# Mutating a minibinder against a bacterial thioredoxin-dependent peroxiredoxin

The target is a bacterial thioredoxin-dependent peroxiredoxin: MPSNIPSSKKKKAESDTSKIAAKTKAPAKKTTVAKKLAPSVVKKNAPTSPKKKDAVVIGGLKVGSRAPAFSLPNEKGEIVKLSELKGKKIVLFFYPKDDTSGCTKEACSFRDGLQAIRKKGAVVLGVSADSVASHQKFSQKYDFNFPLLSDESKAMIQAYGVWKEKSMYGRHYMGIERTTLLIAKDGTIGQVFSKVKVDGHYEEVLAALG

The starting binder is: QEEELNKKYEKELLSKDEQEYEDFFVAISMKEVREFYRDVMSKPVSKELKEKVIKQYLSFLKFRIKELLNQ

This is the structural model for those sequences.
Amino acid sequence: MPSNIPSSKKKKAESDTSKIAAKTKAPAKKTTVAKKLAPSVVKKNAPTSPKKKDAVVIGGLKVGSRAPAFSLPNEKGEIVKLSELKGKKIVLFFYPKDDTSGCTKEACSFRDGLQAIRKKGAVVLGVSADSVASHQKFSQKYDFNFPLLSDESKAMIQAYGVWKEKSMYGRHYMGIERTTLLIAKDGTIGQVFSKVKVDGHYEEVLAALG
Amino acid sequence: QEEELNKKYEKELLSKDEQEYEDFFVAISMKEVREFYRDVMSKPVSKELKEKVIKQYLSFLKFRIKELLNQ
């Protein structure tokens, strides 16, 4: 009865499978990068500087020290650099995982209070190891009005000292410790909130901005 | 002293809030989440702790299902 031949074409849900297949090509690029790194990085390349190579990053961020540099894509894929934010205070919050209950509550509180933070001369940046695509979905779902930076390599997370060995029930694991830093206009760390409890956190941050 | 250690861990786990459980679960593999769950349930711990861990585990499974459906 349906002379509508186009309508029967809706069964061609094969488009979803083609998108997935295109995604599988990304692993080939990883293999290429590994080949380039492996040949040039001969293990004998000079462990002759054991003190510098074995130097443990001095623990923790300290008030008054310079905030480590970063250059990372936001949820739109646009690069955000610390150097380009000079002259502004920064509320920089690290969180474990997009779209979890605590991270959502925390990010929504900064969204709702962003104007008050901006009146104190500050901007807000969220950071996690989630992908740009994950951040885009998270930001669109909750209509966030500040950048979410994707640190998939964890280079920034580690440089800021928030990638920590944690324990629970005698089990040891690595994870992002929920942390907020206030970075002054000159790029120095003004305050650090470690092991953040999400309830009440926006208010304590706003108060600390002066 | 295994009994004292179990009491210490039970006290620790009872003191954790929903966010701390969630942060723990997202930091480890799903296999490790299941192992944690089975290990806690296998011990002679209070009903209060078992009920709490069940609640947190089910809440996390719900999150994981939602995450998979939103890929």
């Amino acid at each position: 009865m349906p002379s509508n031949i186009p309508s029967s074409k809706k069964k061609k849900a094969e488009s979803d499978t083609s998108k997935i297949a295109a995604k599988t090509k990304a692993p080939a690029k990883k293999t290429t990068v590994a080949k380039k790194l492996a040949p040039s990085v001969v293990k004998k390349n000079a462990p002759t500087s054991p003190k510098k190579k074995d130097a443990v990053v001095i623990g923790g961020l300290k008030v008054g020290s310079r905030a480590p540099a970063f250059s990372l894509p936001n949820e739109k894929g646009e690069i955000v650099k610390l150097s380009e934010l000079k002259g502004k205070k920064i509320v920089l919050f690290f969180y474990p995982k997009d779209d979890t209950s605590g991270c959502t509550k925390e990010a929504c509180s900064f969204r709702d209070g962003l104007q008050a933070i901006r009146k104190k001369g500050a901007v807000v940046l969220g950071v996690s190891a989630d992908s740009v695509a994950s951040h885009q979905k998270f930001s669109q779902k909750y209509d966030f009005n500040f950048p979410l930076l994707s640190d998939e390599s964890k280079a920034m997370i580690q440089a800021y000292g928030v990638w920590k060995e944690k324990s629970m029930y005698g089990r040891h694991y690595m994870g992002i410790e929920r942390t907020t830093l206030l970075i002054a206009k000159d790029g120095t760390i003004g305050q650090v909130f470690s092991k953040v409890k999400v309830d009440g956190h926006y208010e304590e941050v706003l108060a600390a901005l002066g | 002293q295994e009994e004292e250690l179990n009491k210490k861990y039970e006290k620790e786990l009872l003191s954790k809030d929903e966010q701390e459980y969630e942060d723990f679960f997202v930091a480890i593999s799903m296999k490790e989440v299941r192992e944690f769950y089975r290990d806690v349930m296998s011990k002679p711990v209070s009903k209060e702790l078992k009920e709490k861990v069940i609640k947190q585990y089910l809440s996390f499974l719900k999150f994981r299902i939602k995450e998979l459906l939103n890929q």

Every structure and outcome here is a computer prediction, and none has been measured.

## Step 1: Q19S

Would Q19S tighten or loosen the binder's grip on the target? Neither, the prediction suggests. In the binder's second helix, Q19 rests against target R178, while the shorter serine only grazes R178 and G102. The glutamine's contact seems to be worth little. The starting design stays.

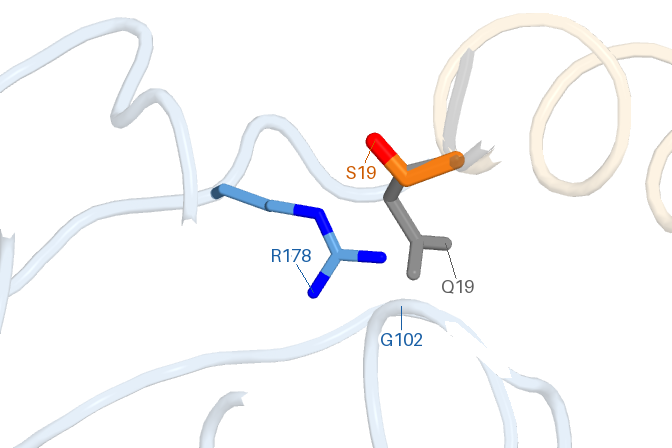
Q19S beside target G102 and R178, with the old side chain in gray, the new one in orange and target residues in blue. In every panel, a dashed line is a polar contact in that particular model; the text follows the consensus of the predictions, so the two can differ.

## Step 2: E22D

Imagine the binder with E22D as its only change: how would its affinity compare? Predicted affinity is roughly unchanged. E22, in the second helix, lies against target T100 and S101 and hydrogen-bonds to the S101 side chain and the backbone of S101 and G102. The shorter aspartate keeps the bonds to S101 but loses G102.

The pose shifts: binder D23 and E35 gain salt bridges with target K166 and R171, while binder I28 leaves target Y173. These changes may offset one another. E22 stays.

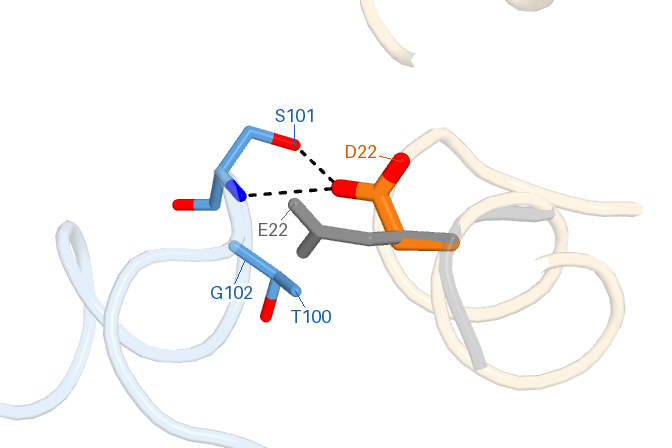
E22D with target T100, S101 and G102, the old binder laid onto the new pose.

## Step 3: A27M

Does A27M make the binder stickier? No, it is modelled as about equally sticky. A27, in the second helix, touches only target Y173. Methionine also reaches target P96 and G175, so there is room for a larger residue, but this flexible chain brings no clear benefit. It is not kept.

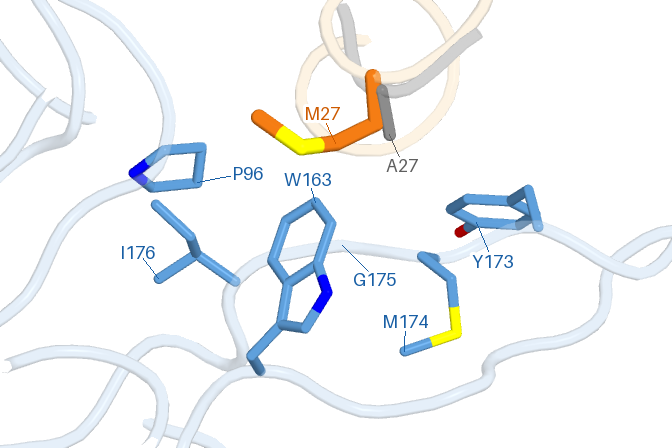
A27M among target P96, W163, Y173 and G175.

## Step 4: E22T

Does E22T disrupt association with the target? No, predicted association is unaffected. Threonine still meets target T100 but makes none of the glutamate's hydrogen bonds to S101 and G102. Those bonds appear dispensable here, however convincing they look. The starting design remains the best so far.

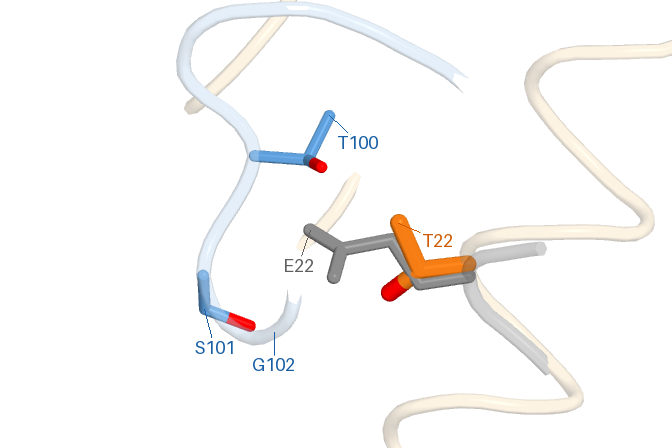
E22T next to target T100, S101 and G102.

## Step 5: E12K and L13F

What is the verdict on E12K with L13F: tighter, looser or the same? Much looser, by prediction. In the binder's first helix, E12 and L13 both press on target M168; E12 also hydrogen-bonds to the backbone of target Y169, and L13 touches Y169 too. K12 and F13 meet only Y169.

Binder Y9, K16 and D39 also lose their contacts with target G170, M168 and Y169, respectively. The fit around this stretch seems to suffer, though the charge reversal and the bulkier ring cannot be judged separately. Both are discarded.

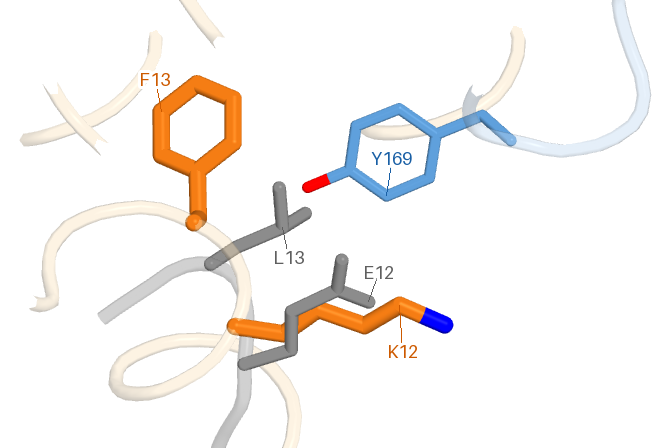
E12K and L13F at target Y169, the old binder laid onto the new pose.

## Step 6: Y9R and Q19T

Would you expect Y9R with Q19T to loosen the binder's hold? No, the predicted hold tightens. In the first helix, R9 keeps the tyrosine's contact with target Y169 but gives up G170. In the second, T19 sits against target G102, where glutamine lay on R178.

A compact threonine may nestle well against glycine, which has no side chain, but this step cannot divide the credit. Both mutations enter the best design so far.

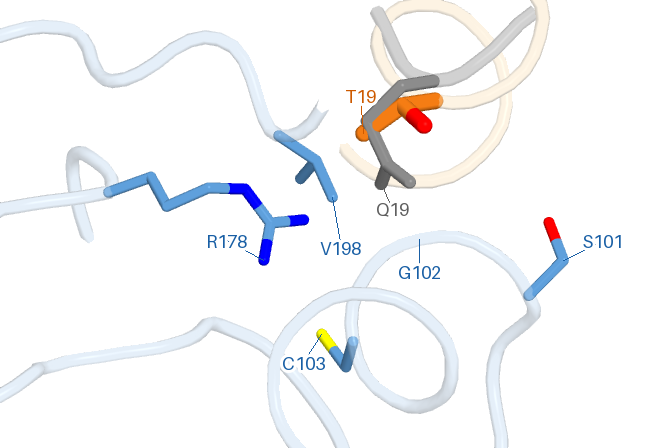
Q19T near target S101, G102 and R178.

## Step 7: A27F

Would A27F tighten or loosen the grip? It is predicted to tighten it. Where alanine reached only target Y173, phenylalanine lies against P96, W163, Y173, G175 and I176, a largely nonpolar patch. Methionine covered part of this patch to no advantage, so a broad, rigid ring that also reaches W163 and I176 is probably the better fit. F27 is carried forward.

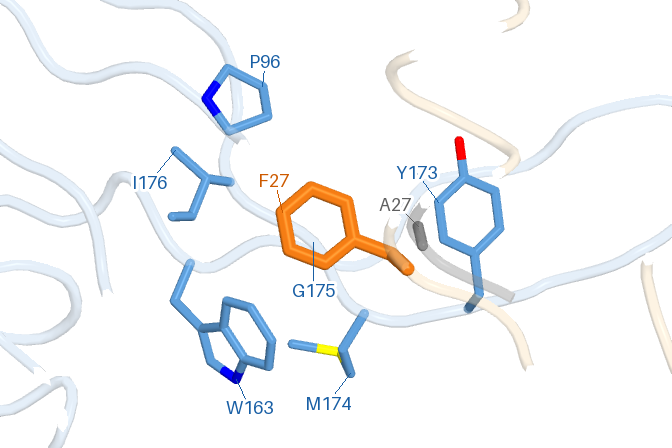
A27F among target P96, W163, Y173, G175 and I176.

## Step 8: D23Y and F36L

Suppose a binder differs from the best design so far only by D23Y and F36L: how would its affinity compare? Predicted affinity is far lower. D23, in the second helix, touches target P96 and forms a salt bridge with R178, while F36, in the third, lies on target Y169.

The mutant cannot be placed reliably on the target, so its contacts offer no explanation, and either mutation could be responsible. Neither is kept.

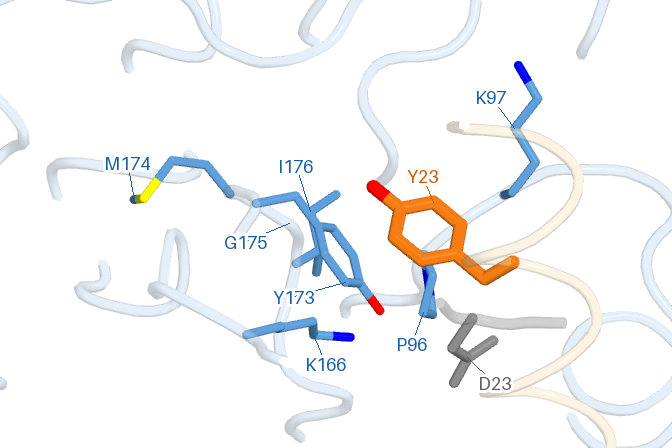
D23Y with target P96, K166, Y173 and I176.

## Step 9: V45H

Does V45H make the binder stickier? Yes, it is stickier in the prediction. V45, in a binder loop, has no lasting contact with the target. Histidine both rests against target Y169 and hydrogen-bonds to it, and binder D39 gains a salt bridge with target R171.

A polar ring plausibly suits tyrosine, which offers an aromatic face and a hydroxyl group. H45 joins the best design so far.

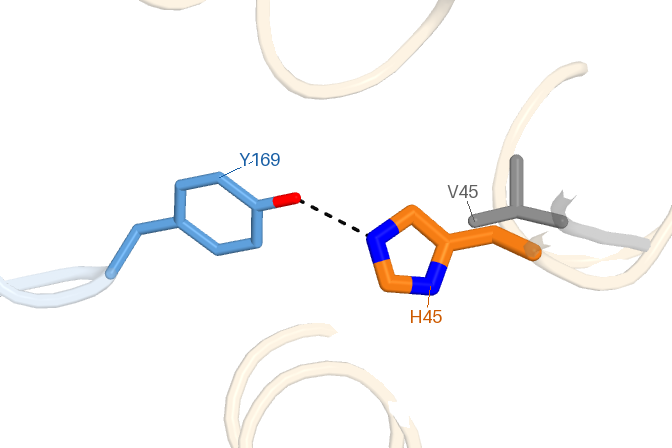
V45H beside target Y169.

## Step 10: E22D

Does E22D disrupt association now that the binder has changed elsewhere? No, modelled association is again unaffected. The pose shifts, and the aspartate merely brushes target S101, giving up the glutamate's contact with T100 and its hydrogen bonds to S101 and G102. As with threonine, losing those bonds seems to cost little. E22 is retained.

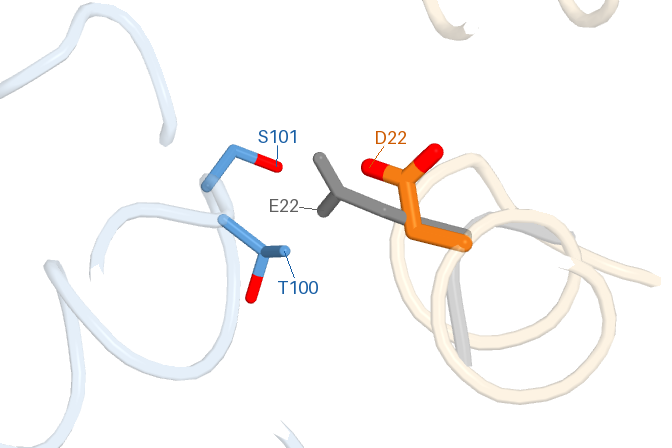
E22D near target T100 and S101, the old binder laid onto the new pose.

## Step 11: D23Y

With D23Y alone, is binding tighter, looser or the same? The computed verdict is looser. Tyrosine keeps the contact with target P96, adds K166, G175 and I176, and hydrogen-bonds to the I176 backbone, but the salt bridge with R178 disappears. The pose shifts, taking binder T19 off target G102 while bringing binder E12 onto target M168 and binder F24 onto target R171.

The large ring may disturb the seating of the second helix, since it reaches into the patch that binder F27 already occupies. D23 stays. The loss is smaller than in step 8, which hints that F36L added to the damage there, although that binder also lacked H45.

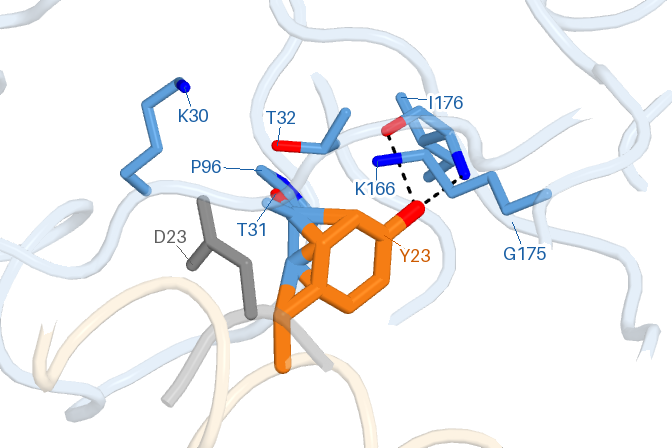
D23Y among target P96, K166, G175 and I176.

## Step 12: F24Y

Should F24Y be expected to loosen the hold? No, the predicted hold is about the same. At this second-helix position, either ring lies against target M168 and Y173. The added hydroxyl finds no hydrogen-bonding partner on the target and seems simply to be tolerated. F24 remains.

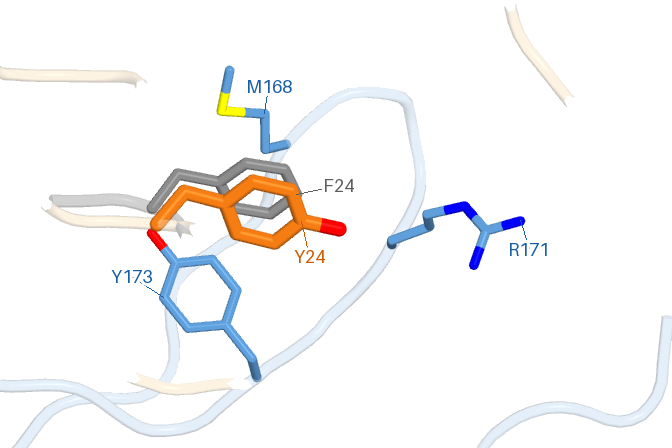
F24Y with target M168, R171 and Y173.

## Step 13: K16Q and F27I

Would K16Q with F27I tighten or loosen the grip? They are predicted to loosen it. In the loop after the binder's first helix, Q16 touches target M168 just as lysine did. I27, however, retains only target Y173 from the patch that phenylalanine covered. Binder T19 also leaves target G102, and binder F63 and E67 lose their links to target K97.

Removing the ring is the likelier cause, given step 7, though K16Q is not tested alone. Both are rejected.

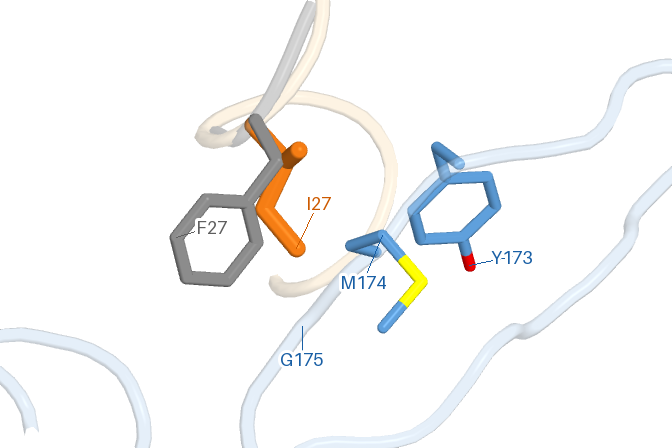
F27I near target Y173, M174 and G175, the old binder laid onto the new pose.

## Step 14: E22L and F24E

Picture the best design so far with just E22L and F24E added: how would its affinity compare? Computed affinity is much lower. L22 keeps the contact with target T100 but none of the hydrogen bonds. E24 still lies against target M168 and Y173, adds K166 and hydrogen-bonds to Y173. Elsewhere, binder F25 and F36 move onto target M168, F36 leaves target R171, and binder E12 loses its bond to target Y169. Binder K66 also comes close to the like-charged target K141.

Since other replacements at position 22 are tolerated, suspicion falls on putting a charge where a ring met a largely nonpolar surface, but the pair cannot prove it. Neither mutation is kept.

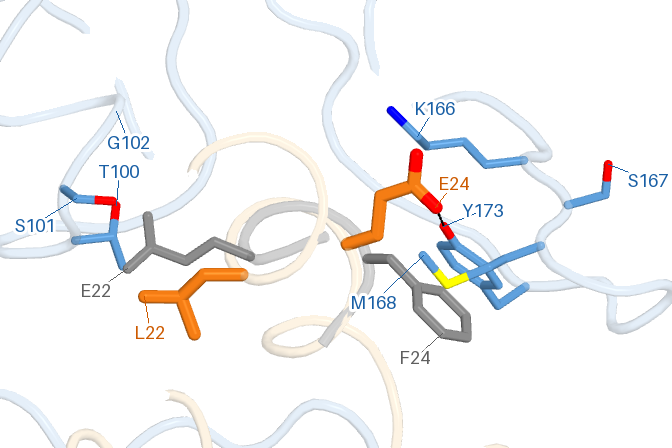
E22L and F24E with target T100, S101, K166, M168 and Y173.

## Step 15: E35F and F36E

Do E35F and F36E make the binder stickier? No, it is predicted to be far less sticky. In the third helix, E35 only skims target R171, and F35 finds no stable contact. F36 lies against target Y169 and R171, whereas E36 trades that packing for a salt bridge with R171.

The pose shifts, bringing binder I28 and E32 onto target R171, the latter with a salt bridge. Binder D39 loses its own bridge to R171, and binder T19 leaves target G102. New charge pairs seem a poor substitute for the ring at position 36, though E35F may share the blame. Both are dropped.

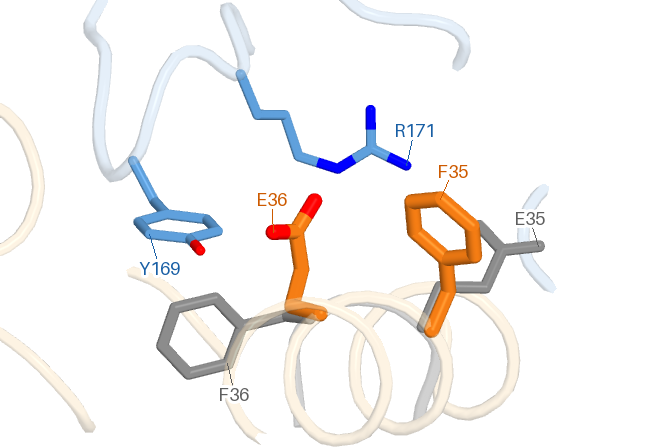
E35F and F36E near target Y169 and R171.

## Step 16: N70H

Does N70H disrupt association? No, association is predicted to be unaffected, although the pose shifts. Near the end of the binder's fourth helix, both residues hydrogen-bond to target K137 through their backbone, which probably explains why the side chain matters little. N70 stays.

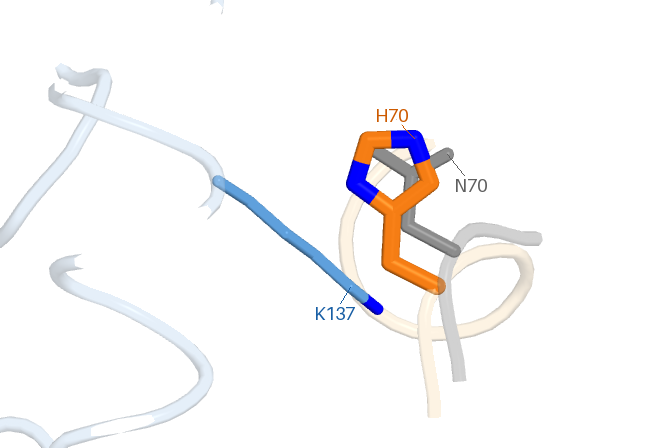
N70H beside target K137, the old binder laid onto the new pose.

## Step 17: Y21F and D23S

How do Y21F and D23S fare together: tighter, looser or the same? About the same, by prediction. In the second helix, F21 lies on target M168 as tyrosine did. S23 gives up the salt bridge with target R178 and only lightly touches P96, K166, Y173 and I176.

Unless Y21F masks a loss, that bridge is not essential, which points to bulk as the trouble with D23Y. The best design so far is unchanged.

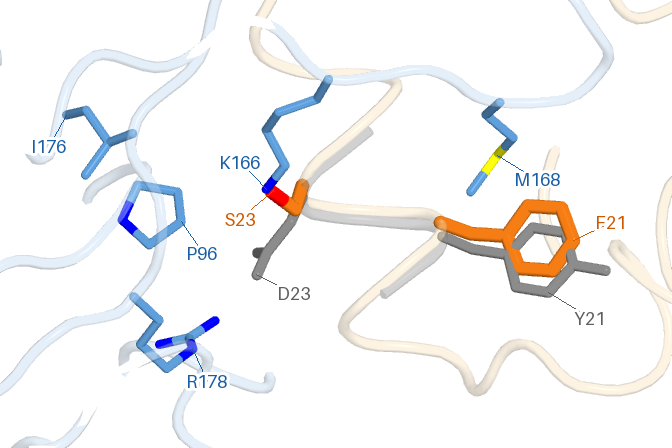
Y21F and D23S with target P96, K166, M168, I176 and R178.

## Step 18: R9Y

Would you expect R9Y to loosen the hold? No, the modelled hold is essentially unchanged. Restoring the original tyrosine keeps the contact with target Y169 and regains G170. Arginine thus shows no clear advantage here, suggesting that Q19T supplied the gain in step 6, although the binder has changed since then. R9 is left in place.

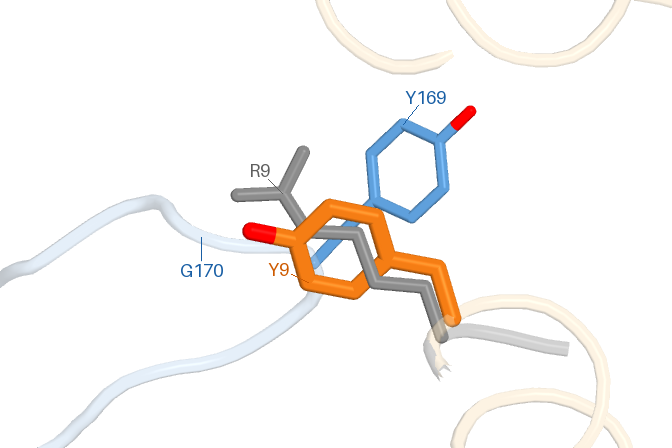
R9Y with target Y169 and G170.

## The final design

The best design overall is: QEEELNKKREKELLSKDETEYEDFFVFISMKEVREFYRDVMSKPHSKELKEKVIKQYLSFLKFRIKELLNQ

It carries Y9R, Q19T, A27F and V45H. It is predicted to bind far better than the starting design, and its modelled interface is confident.

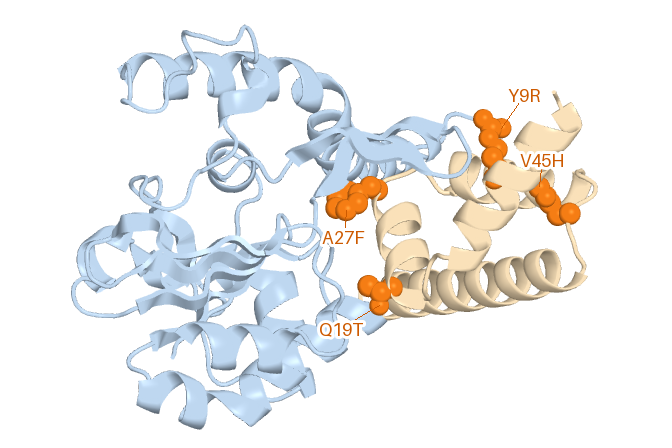
The final complex, with the target in pale blue, the binder in pale orange and the side chains that differ from the start as orange spheres.

## What this target wants from a binder

The predictions favor a broad aromatic ring at binder position 27, covering target P96, W163, Y173, G175 and I176. Alanine and methionine do less well, as does isoleucine in a paired mutation. They also favor histidine at position 45, against target Y169, and probably threonine at position 19, against target G102.

Around target M168, Y169, R171 and Y173, the predictions favor keeping binder E12, L13, a phenylalanine or tyrosine at 24, and F36. The evidence for needing these residues comes from paired mutations, so their individual importance is uncertain.

Binder positions 9, 22 and 70 tolerate the single substitutions tried, and position 23 appears to accept a small polar residue with or without a charge. The changes to avoid are a bulky ring at 23 and, with less certainty, glutamate in place of the rings at 24 and 36. Overall, the predictions favor well-fitted rings on the target's nonpolar and aromatic surfaces, and an extra hydrogen bond or salt bridge does not by itself signal a better design.